Interviewer: What is the target, and where does the binder sit?

Designer: It is a beta-hydroxyacyl-ACP dehydratase from an Acidobacteriota bacterium, possibly a single domain. A 94-residue minibinder covers its N-terminal helix and neighbouring strands. All structures and binding outcomes here are computed predictions, not measurements.

Interviewer: The target sequence is: MPAEIMIVEAMAQFAGGLVFESRGFFTGIDRCEVLRAVEPGDVVTIHVELEAEFGGTFRFSGSGSIDGVDVVRGRFYLSSAQA

The starting binder, our first incumbent, is: RLPFFSSDDEKADLVAEYIEALLSNEEFTKFNFAQLFKRNGLPDIEFVGRELELNDDGSVDITYIFEDKDGNEYEGTYRWEFNDDGELEVTVLD

Computed backbone of the complex, before any changes:
């Protein structure tokens, strides 16, 4: 399985913890860029930033980096499942 | 940012529980993986479960379990932890 997919999921899980007390879902993915392959043994540092909020939907940018160099970048939207 | 702790053992336990809470929503996980797989040319792969192991040092190992249309299972194990600067680190284990 491509580890890059799990890194983007980690961004989403982490971002959801910042804005929801309980639950959120991806409502969209604008960008998902894999800059370098992620391999077993790699340690990826996750950063996310809230860019906008509108009507219970939150837009984030996120990055995963290895040794300070971005290897994955994303922009995604999270919403409560209980809209 | 982590809450105040009175010992290293209490800090590790609370950090691991926080990570476990982030990873506990299987409906969120299933939905997210479905969109991610579709976008990455793997529309026939489905998330079917996960296993968590909370470690004494405050990290959590998560094993994701996937299945293809033919019933073949695939697993991936990842370690979640916060570093000394408070940043989330995910290690690809296998």
């Amino acid at each position: 399985m491509p580890a890059e997919i799990m890194i983007v999921e980690a961004m989403a899980q982490f971002a959801g913890g910042l804005v929801f007390e309980s639950r959120g879902f991806f409502t969209g993915i604008d960008r998902c860029e894999v800059l370098r392959a992620v391999e077993p043994g790699d340690v990826v540092t996750i950063h996310v930033e809230l860019e906008a909020e509108f009507g219970g939907t939150f837009r984030f940018s996120g990055s995963g980096s290895i040794d300070g160099v971005d290897v994955v970048r994303g922009r995604f939207y999270l919403s409560s499942a209980q809209a | 940012r982590l809450p105040f702790f009175s010992s290293d053992d209490e800090k590790a336990d609370l950090v691991a529980e926080y990570i476990e809470a982030l990873l506990s929503n299987e409906e969120f996980t299933k939905f997210n993986f479905a969109q991610l797989f579709k976008r990455n040319g793997l529309p026939d792969i489905e998330f079917v479960g996960r296993e968590l192991e909370l470690n004494d040092d405050g990290s959590v190992d998560i094993t994701y379990i996937f299945e293809d249309k033919d019933g073949n299972e695939y697993e991936g194990t990842y370690r979640w932890e916060f570093n000394d600067d408070g940043e989330l680190e995910v290690t690809v284990l296998d």

Does it bind worse after mutating leucine 22 to alanine, glutamate 27 to aspartate, glutamate 87 to alanine and aspartate 94 to threonine?

Designer: Yes, predicted binding is worse. Binder Glu87, on strand 4, hydrogen-bonds to target His47. Alanine cannot, which may contribute.

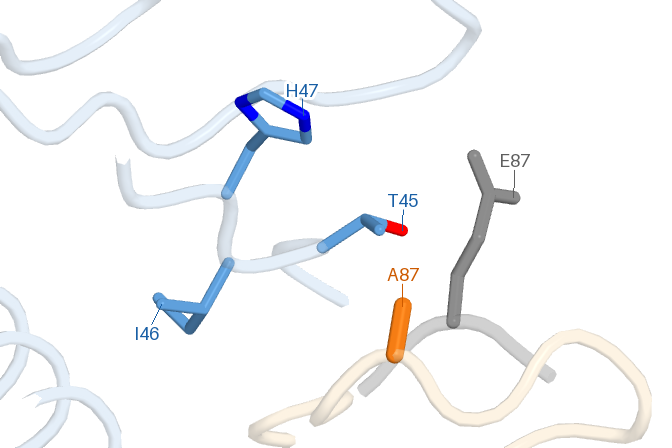
Glutamate 87 to alanine near target Thr45, Ile46 and His47, with the old side chain gray, the new orange and the target blue. Here and below, any dashes link polar atoms that lie close in one sampled model; the text follows the consensus of the predictions, so the two can differ.

Interviewer: Consider tyrosine 64 to phenylalanine, phenylalanine 66 to tyrosine, leucine 88 to valine and leucine 93 to isoleucine. Do they raise, lower or preserve binding?

Designer: They lower predicted binding sharply. Position 88 keeps its contacts, but position 66, on strand 2, largely leaves target Met1 and Met6, suggesting poorer hydrophobic coverage.

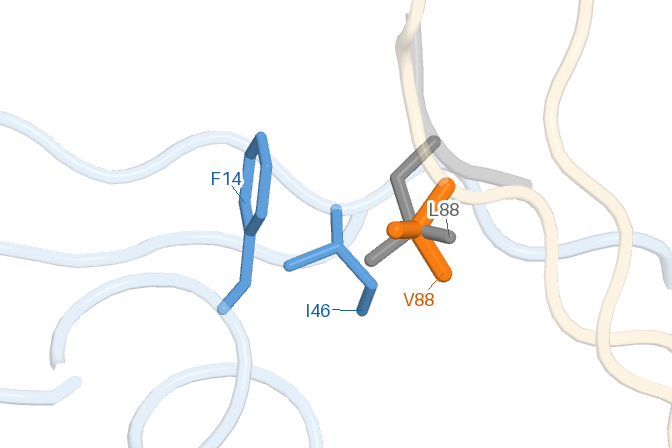
Leucine 88 to valine beside target Phe14 and Ile46.

Interviewer: Is the candidate with phenylalanine 33 to leucine, glutamine 35 to tyrosine, arginine 39 to tyrosine and valine 48 to isoleucine worse?

Designer: No, it is predicted to be comparable, so the start stays. On helix 2, the tyrosines trade hydrogen bonds to the target's backbone for contact with its Ile29 and Cys32.

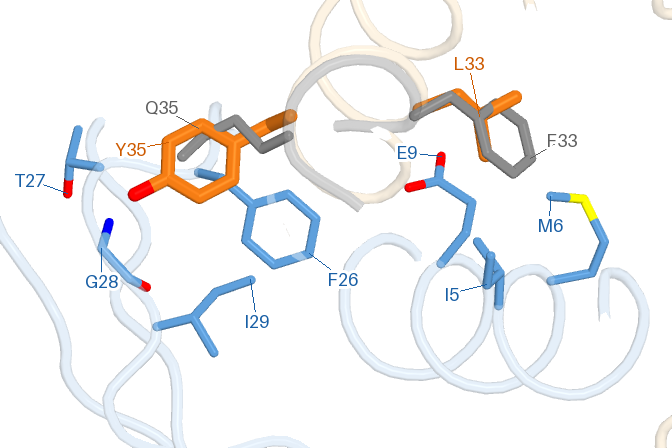
Phenylalanine 33 to leucine and glutamine 35 to tyrosine near target Met6, Phe26 and Ile29.

Interviewer: After phenylalanine 31 to glycine, asparagine 32 to alanine, glutamine 35 to phenylalanine and glutamate 89 to glutamine, does binding go down?

Designer: No, predicted binding goes up, making this the incumbent. Helix 2 gives up several hydrogen bonds, but its Phe35 lies along target Phe26, Thr27 and Gly28, while binder Gln89 hydrogen-bonds to target Thr45. Either gain could help; neither is isolated.

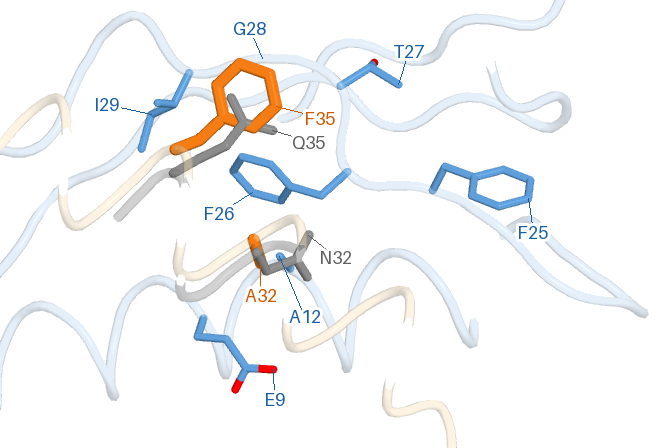
Asparagine 32 to alanine and glutamine 35 to phenylalanine near target Glu9, Phe26 and Gly28.

Interviewer: What do phenylalanine 28 to isoleucine, alanine 32 to leucine, phenylalanine 33 to leucine and glutamate 73 to isoleucine do to affinity?

Designer: They leave predicted affinity about level. Binder Leu32 reaches target Val8 and binder Asn25 gains hydrogen bonds, perhaps offset by position 33 losing target Ile5 and Glu9.

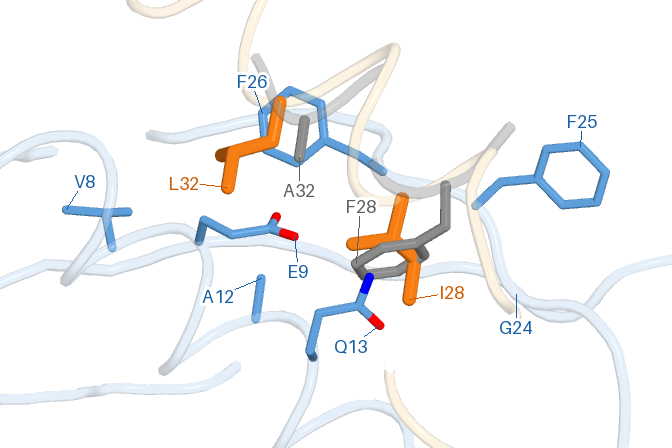
Phenylalanine 28 to isoleucine and alanine 32 to leucine near target Val8, Gln13 and Phe26.

Interviewer: Is the binder worse after glutamate 27 to valine and phenylalanine 82 to leucine?

Designer: Yes, it is expected to bind worse. Position 27 exchanges its salt bridge with target Arg23 for largely nonpolar contacts, and the shorter side chain at 82, on strand 3, no longer reaches target Phe14.

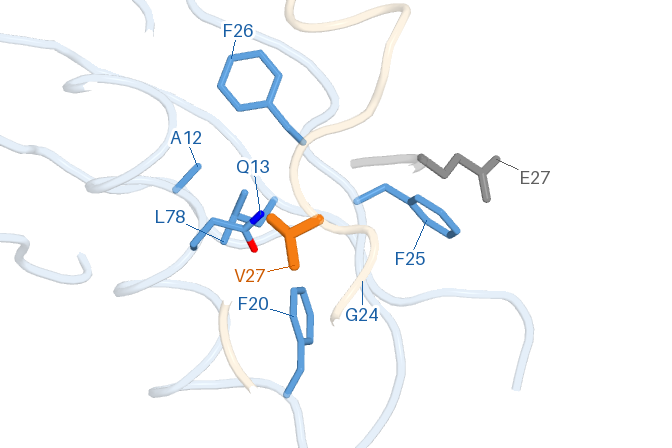
Glutamate 27 to valine near target Phe20 and Phe25, with the old binder overlaid on the new pose.

Interviewer: Consider alanine 32 to valine and threonine 91 to valine. Is binding raised, lowered or preserved?

Designer: Lowered, in the prediction. Both positions keep their partners, but the salt bridge to target Arg23 disappears. Beta-branched valine may suit helix 2 poorly.

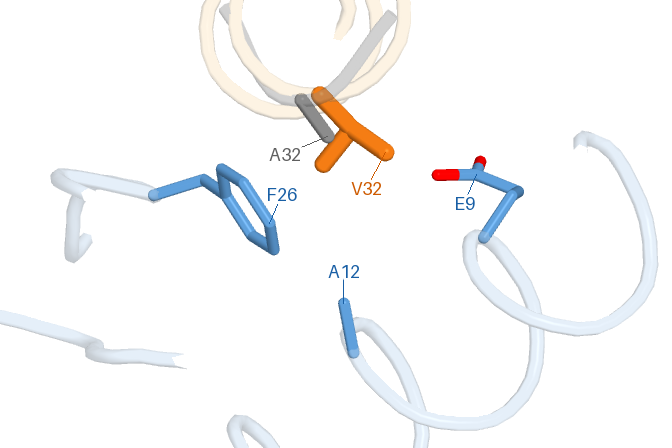
Alanine 32 to valine beside target Glu9, Ala12 and Phe26.

Interviewer: Is the candidate with phenylalanine 28 to isoleucine and phenylalanine 37 to leucine worse than the incumbent?

Designer: No, it is predicted to bind better and becomes the incumbent. On helix 2, Ile28 picks up target Phe20, while binder Leu37 keeps only target Ile5. Binder Asn25 gains hydrogen bonds to target Gln13 and Gly24. Those also appear in the earlier, level Ile28 candidate, so they may not explain everything.

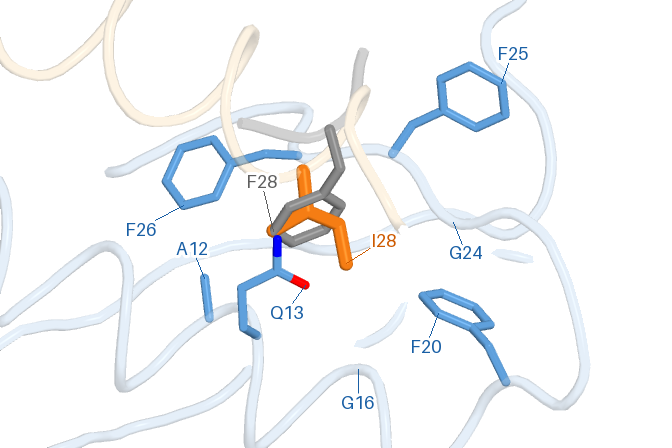
Phenylalanine 28 to isoleucine among target Ala12, Gln13, Phe20 and Phe25.

Interviewer: Does binding fall after isoleucine 28 to tryptophan, phenylalanine 35 to tyrosine, tyrosine 64 to arginine and phenylalanine 66 to lysine?

Designer: Yes, computed binding falls steeply. Binder Arg64 forms a salt bridge with target Glu9, but two charges now replace the rings against target Met6, a plausible cost. Tryptophan's bulk may also disturb the preceding binder loop.

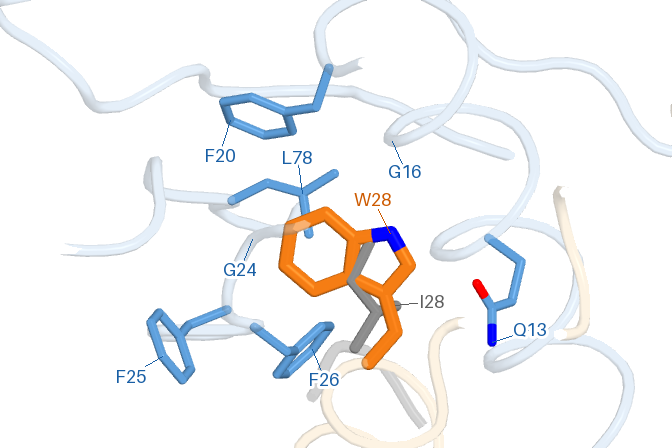
Isoleucine 28 to tryptophan among target Gln13, Phe20 and Phe25.

Interviewer: What do asparagine 25 to tyrosine and leucine 36 to threonine do to affinity?

Designer: They reduce predicted affinity. Loop position 25 shifts a hydrogen bond from target Gly24 to target Phe20. Threonine still meets target Ile5 and Val8, but, being smaller and polar, probably covers them less well.

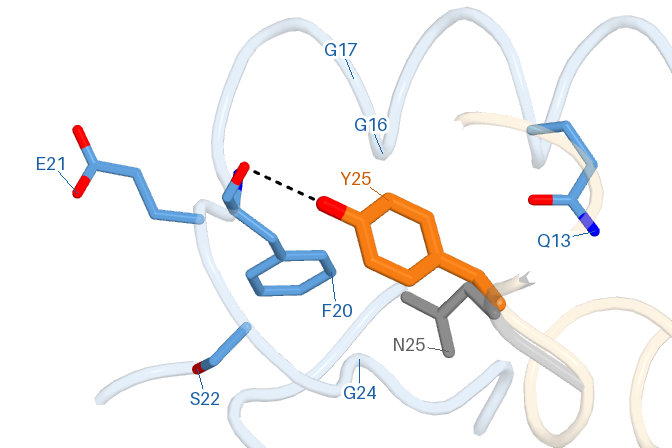
Asparagine 25 to tyrosine near target Gln13, Phe20 and Gly24.

Interviewer: Is the binder worse after phenylalanine 35 to tryptophan and asparagine 40 to lysine?

Designer: No, modelled binding is about the same. Tryptophan covers the same target strand, and lysine swaps contact with target Ile5 for a salt bridge to target Glu4.

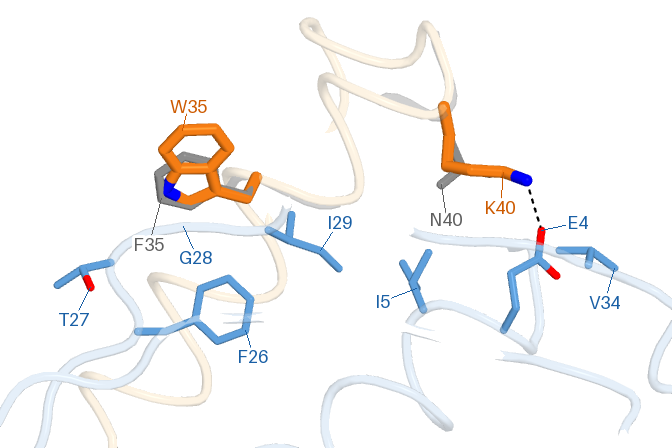
Phenylalanine 35 to tryptophan and asparagine 40 to lysine near target Glu4, Ile5 and Phe26.

Interviewer: Consider glutamate 27 to aspartate, glycine 31 to glutamine, tyrosine 64 to tryptophan and valine 92 to serine. Do they raise, lower or preserve binding?

Designer: They preserve predicted binding. Binder Asp27 pairs with target Arg23 and binder Gln31 bonds to the backbone of target Phe26, perhaps balancing the packing and backbone bond lost at position 92.

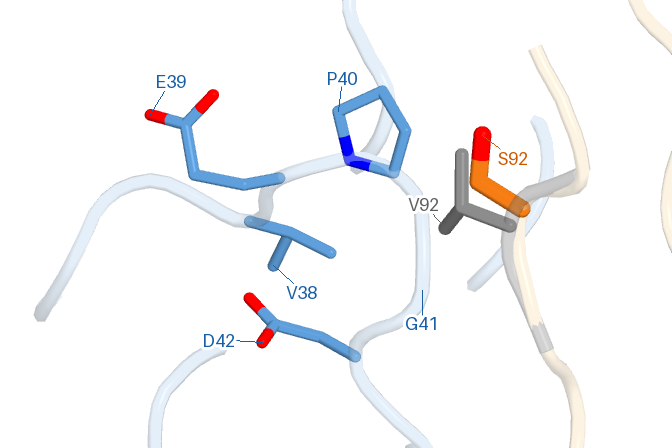
Valine 92 to serine near target Pro40, Gly41 and Asp42.

Interviewer: Is the candidate with isoleucine 28 to asparagine and tyrosine 74 to histidine worse?

Designer: Yes, far worse in the prediction. The polar asparagine loses target Ala12, Gln13, Phe20 and Gly24, while the histidine, on strand 3, only grazes target Met1.

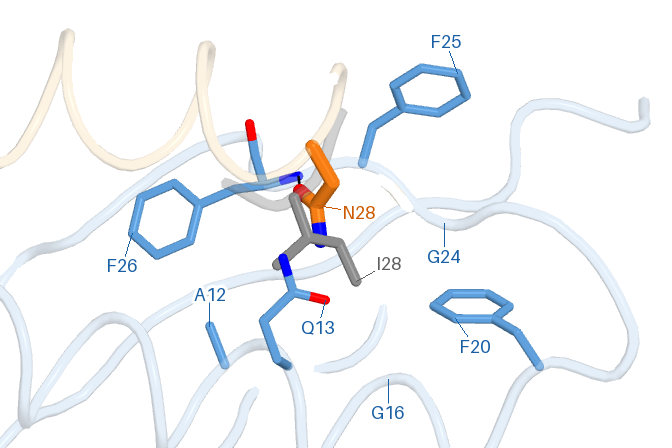
Isoleucine 28 to asparagine near target Ala12, Phe20 and Phe26.

Interviewer: After leucine 37 to methionine and tyrosine 74 to alanine, does binding go down?

Designer: No, it is predicted to stay level. Position 74 lets go of target Met1, but binder Met37 and Leu42 take over. This hints that position 28 drives the previous loss.

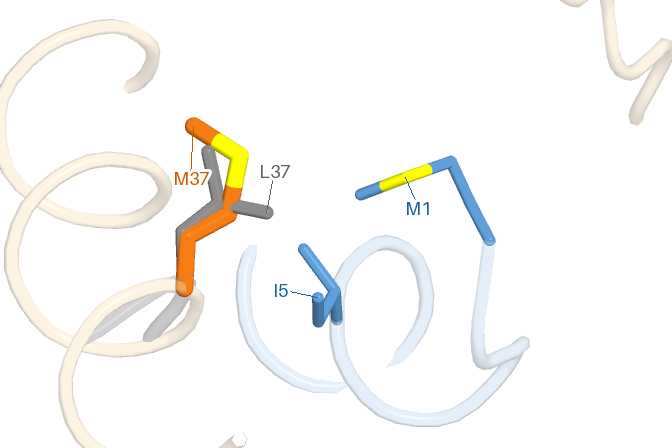
Leucine 37 to methionine beside target Met1 and Ile5.

Interviewer: What do glutamate 27 to leucine and arginine 39 to methionine do to affinity?

Designer: They reduce computed affinity. Methionine settles against target Ile29, but position 27 loses target Arg23, which probably prefers an acidic neighbour.

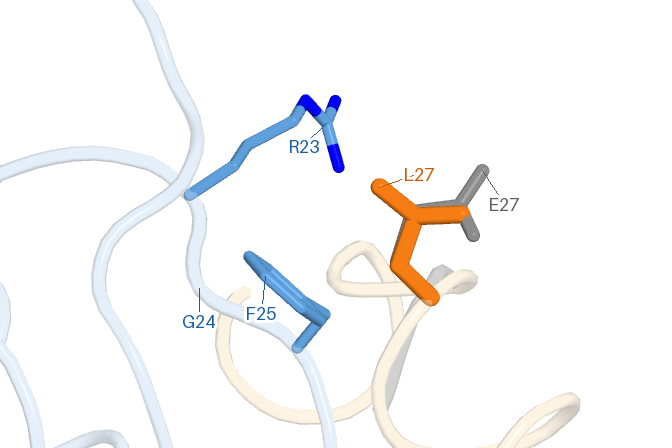
Glutamate 27 to leucine beside target Arg23, Gly24 and Phe25.

Interviewer: Is the binder worse after alanine 32 to asparagine, phenylalanine 33 to valine, valine 90 to aspartate and leucine 93 to phenylalanine?

Designer: Yes, predicted binding is far worse, and the binder cannot be placed reliably. The incumbent's Val90 rests against target Ile7 and Ile46, so burying a charge there may be costly, but that is conjecture.

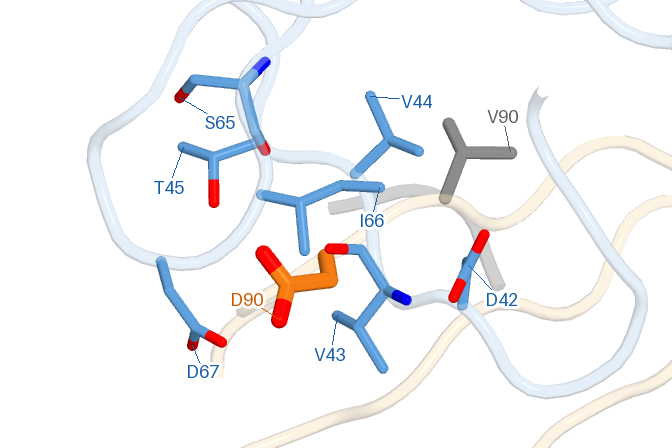
Valine 90 to aspartate near target Val43 and Val44, with the candidate overlaid on the incumbent's pose.

Interviewer: Which design is best overall?

Designer: The incumbent, which combines Gly31, Ala32, Phe35 and Gln89 with Ile28 and Leu37. It is predicted to bind far better than the start, with a confidently modelled interface.

Its sequence is: RLPFFSSDDEKADLVAEYIEALLSNEEITKGAFAFLLKRNGLPDIEFVGRELELNDDGSVDITYIFEDKDGNEYEGTYRWEFNDDGELQVTVLD

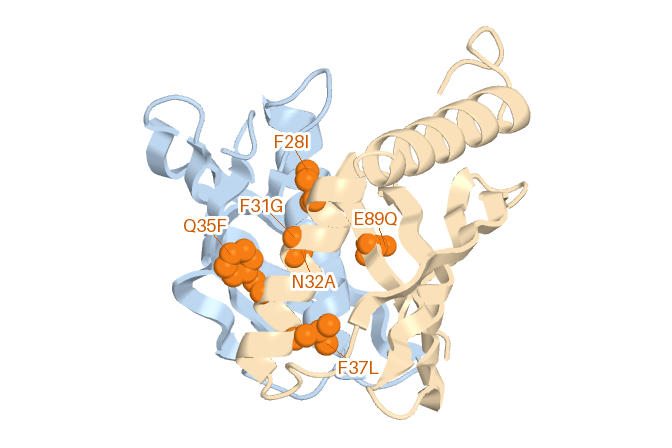
The final complex, with the target pale blue, the binder pale orange and side chains differing from the start as orange spheres.

Interviewer: What does this target want from a binder?

Designer: Because mutations come in groups, individual preferences are inferences. The predictions favor hydrophobic coverage of the target's helix by binder Phe33, Leu36, Phe82 and aromatics at 64 and 66. They also favor isoleucine at 28 alongside leucine at 37, alanine at 32, an aromatic at 35 and an acid at 27 facing target Arg23. Binder Leu88, Val90 and Val92 pair their backbones with the target's strand, while binder Glu87 and Gln89 add side-chain hydrogen bonds.

They disfavor candidates with charges at binder positions 64, 66 or 90, small polar residues at 28 or 36, valine at 32, or a nonpolar residue at 27.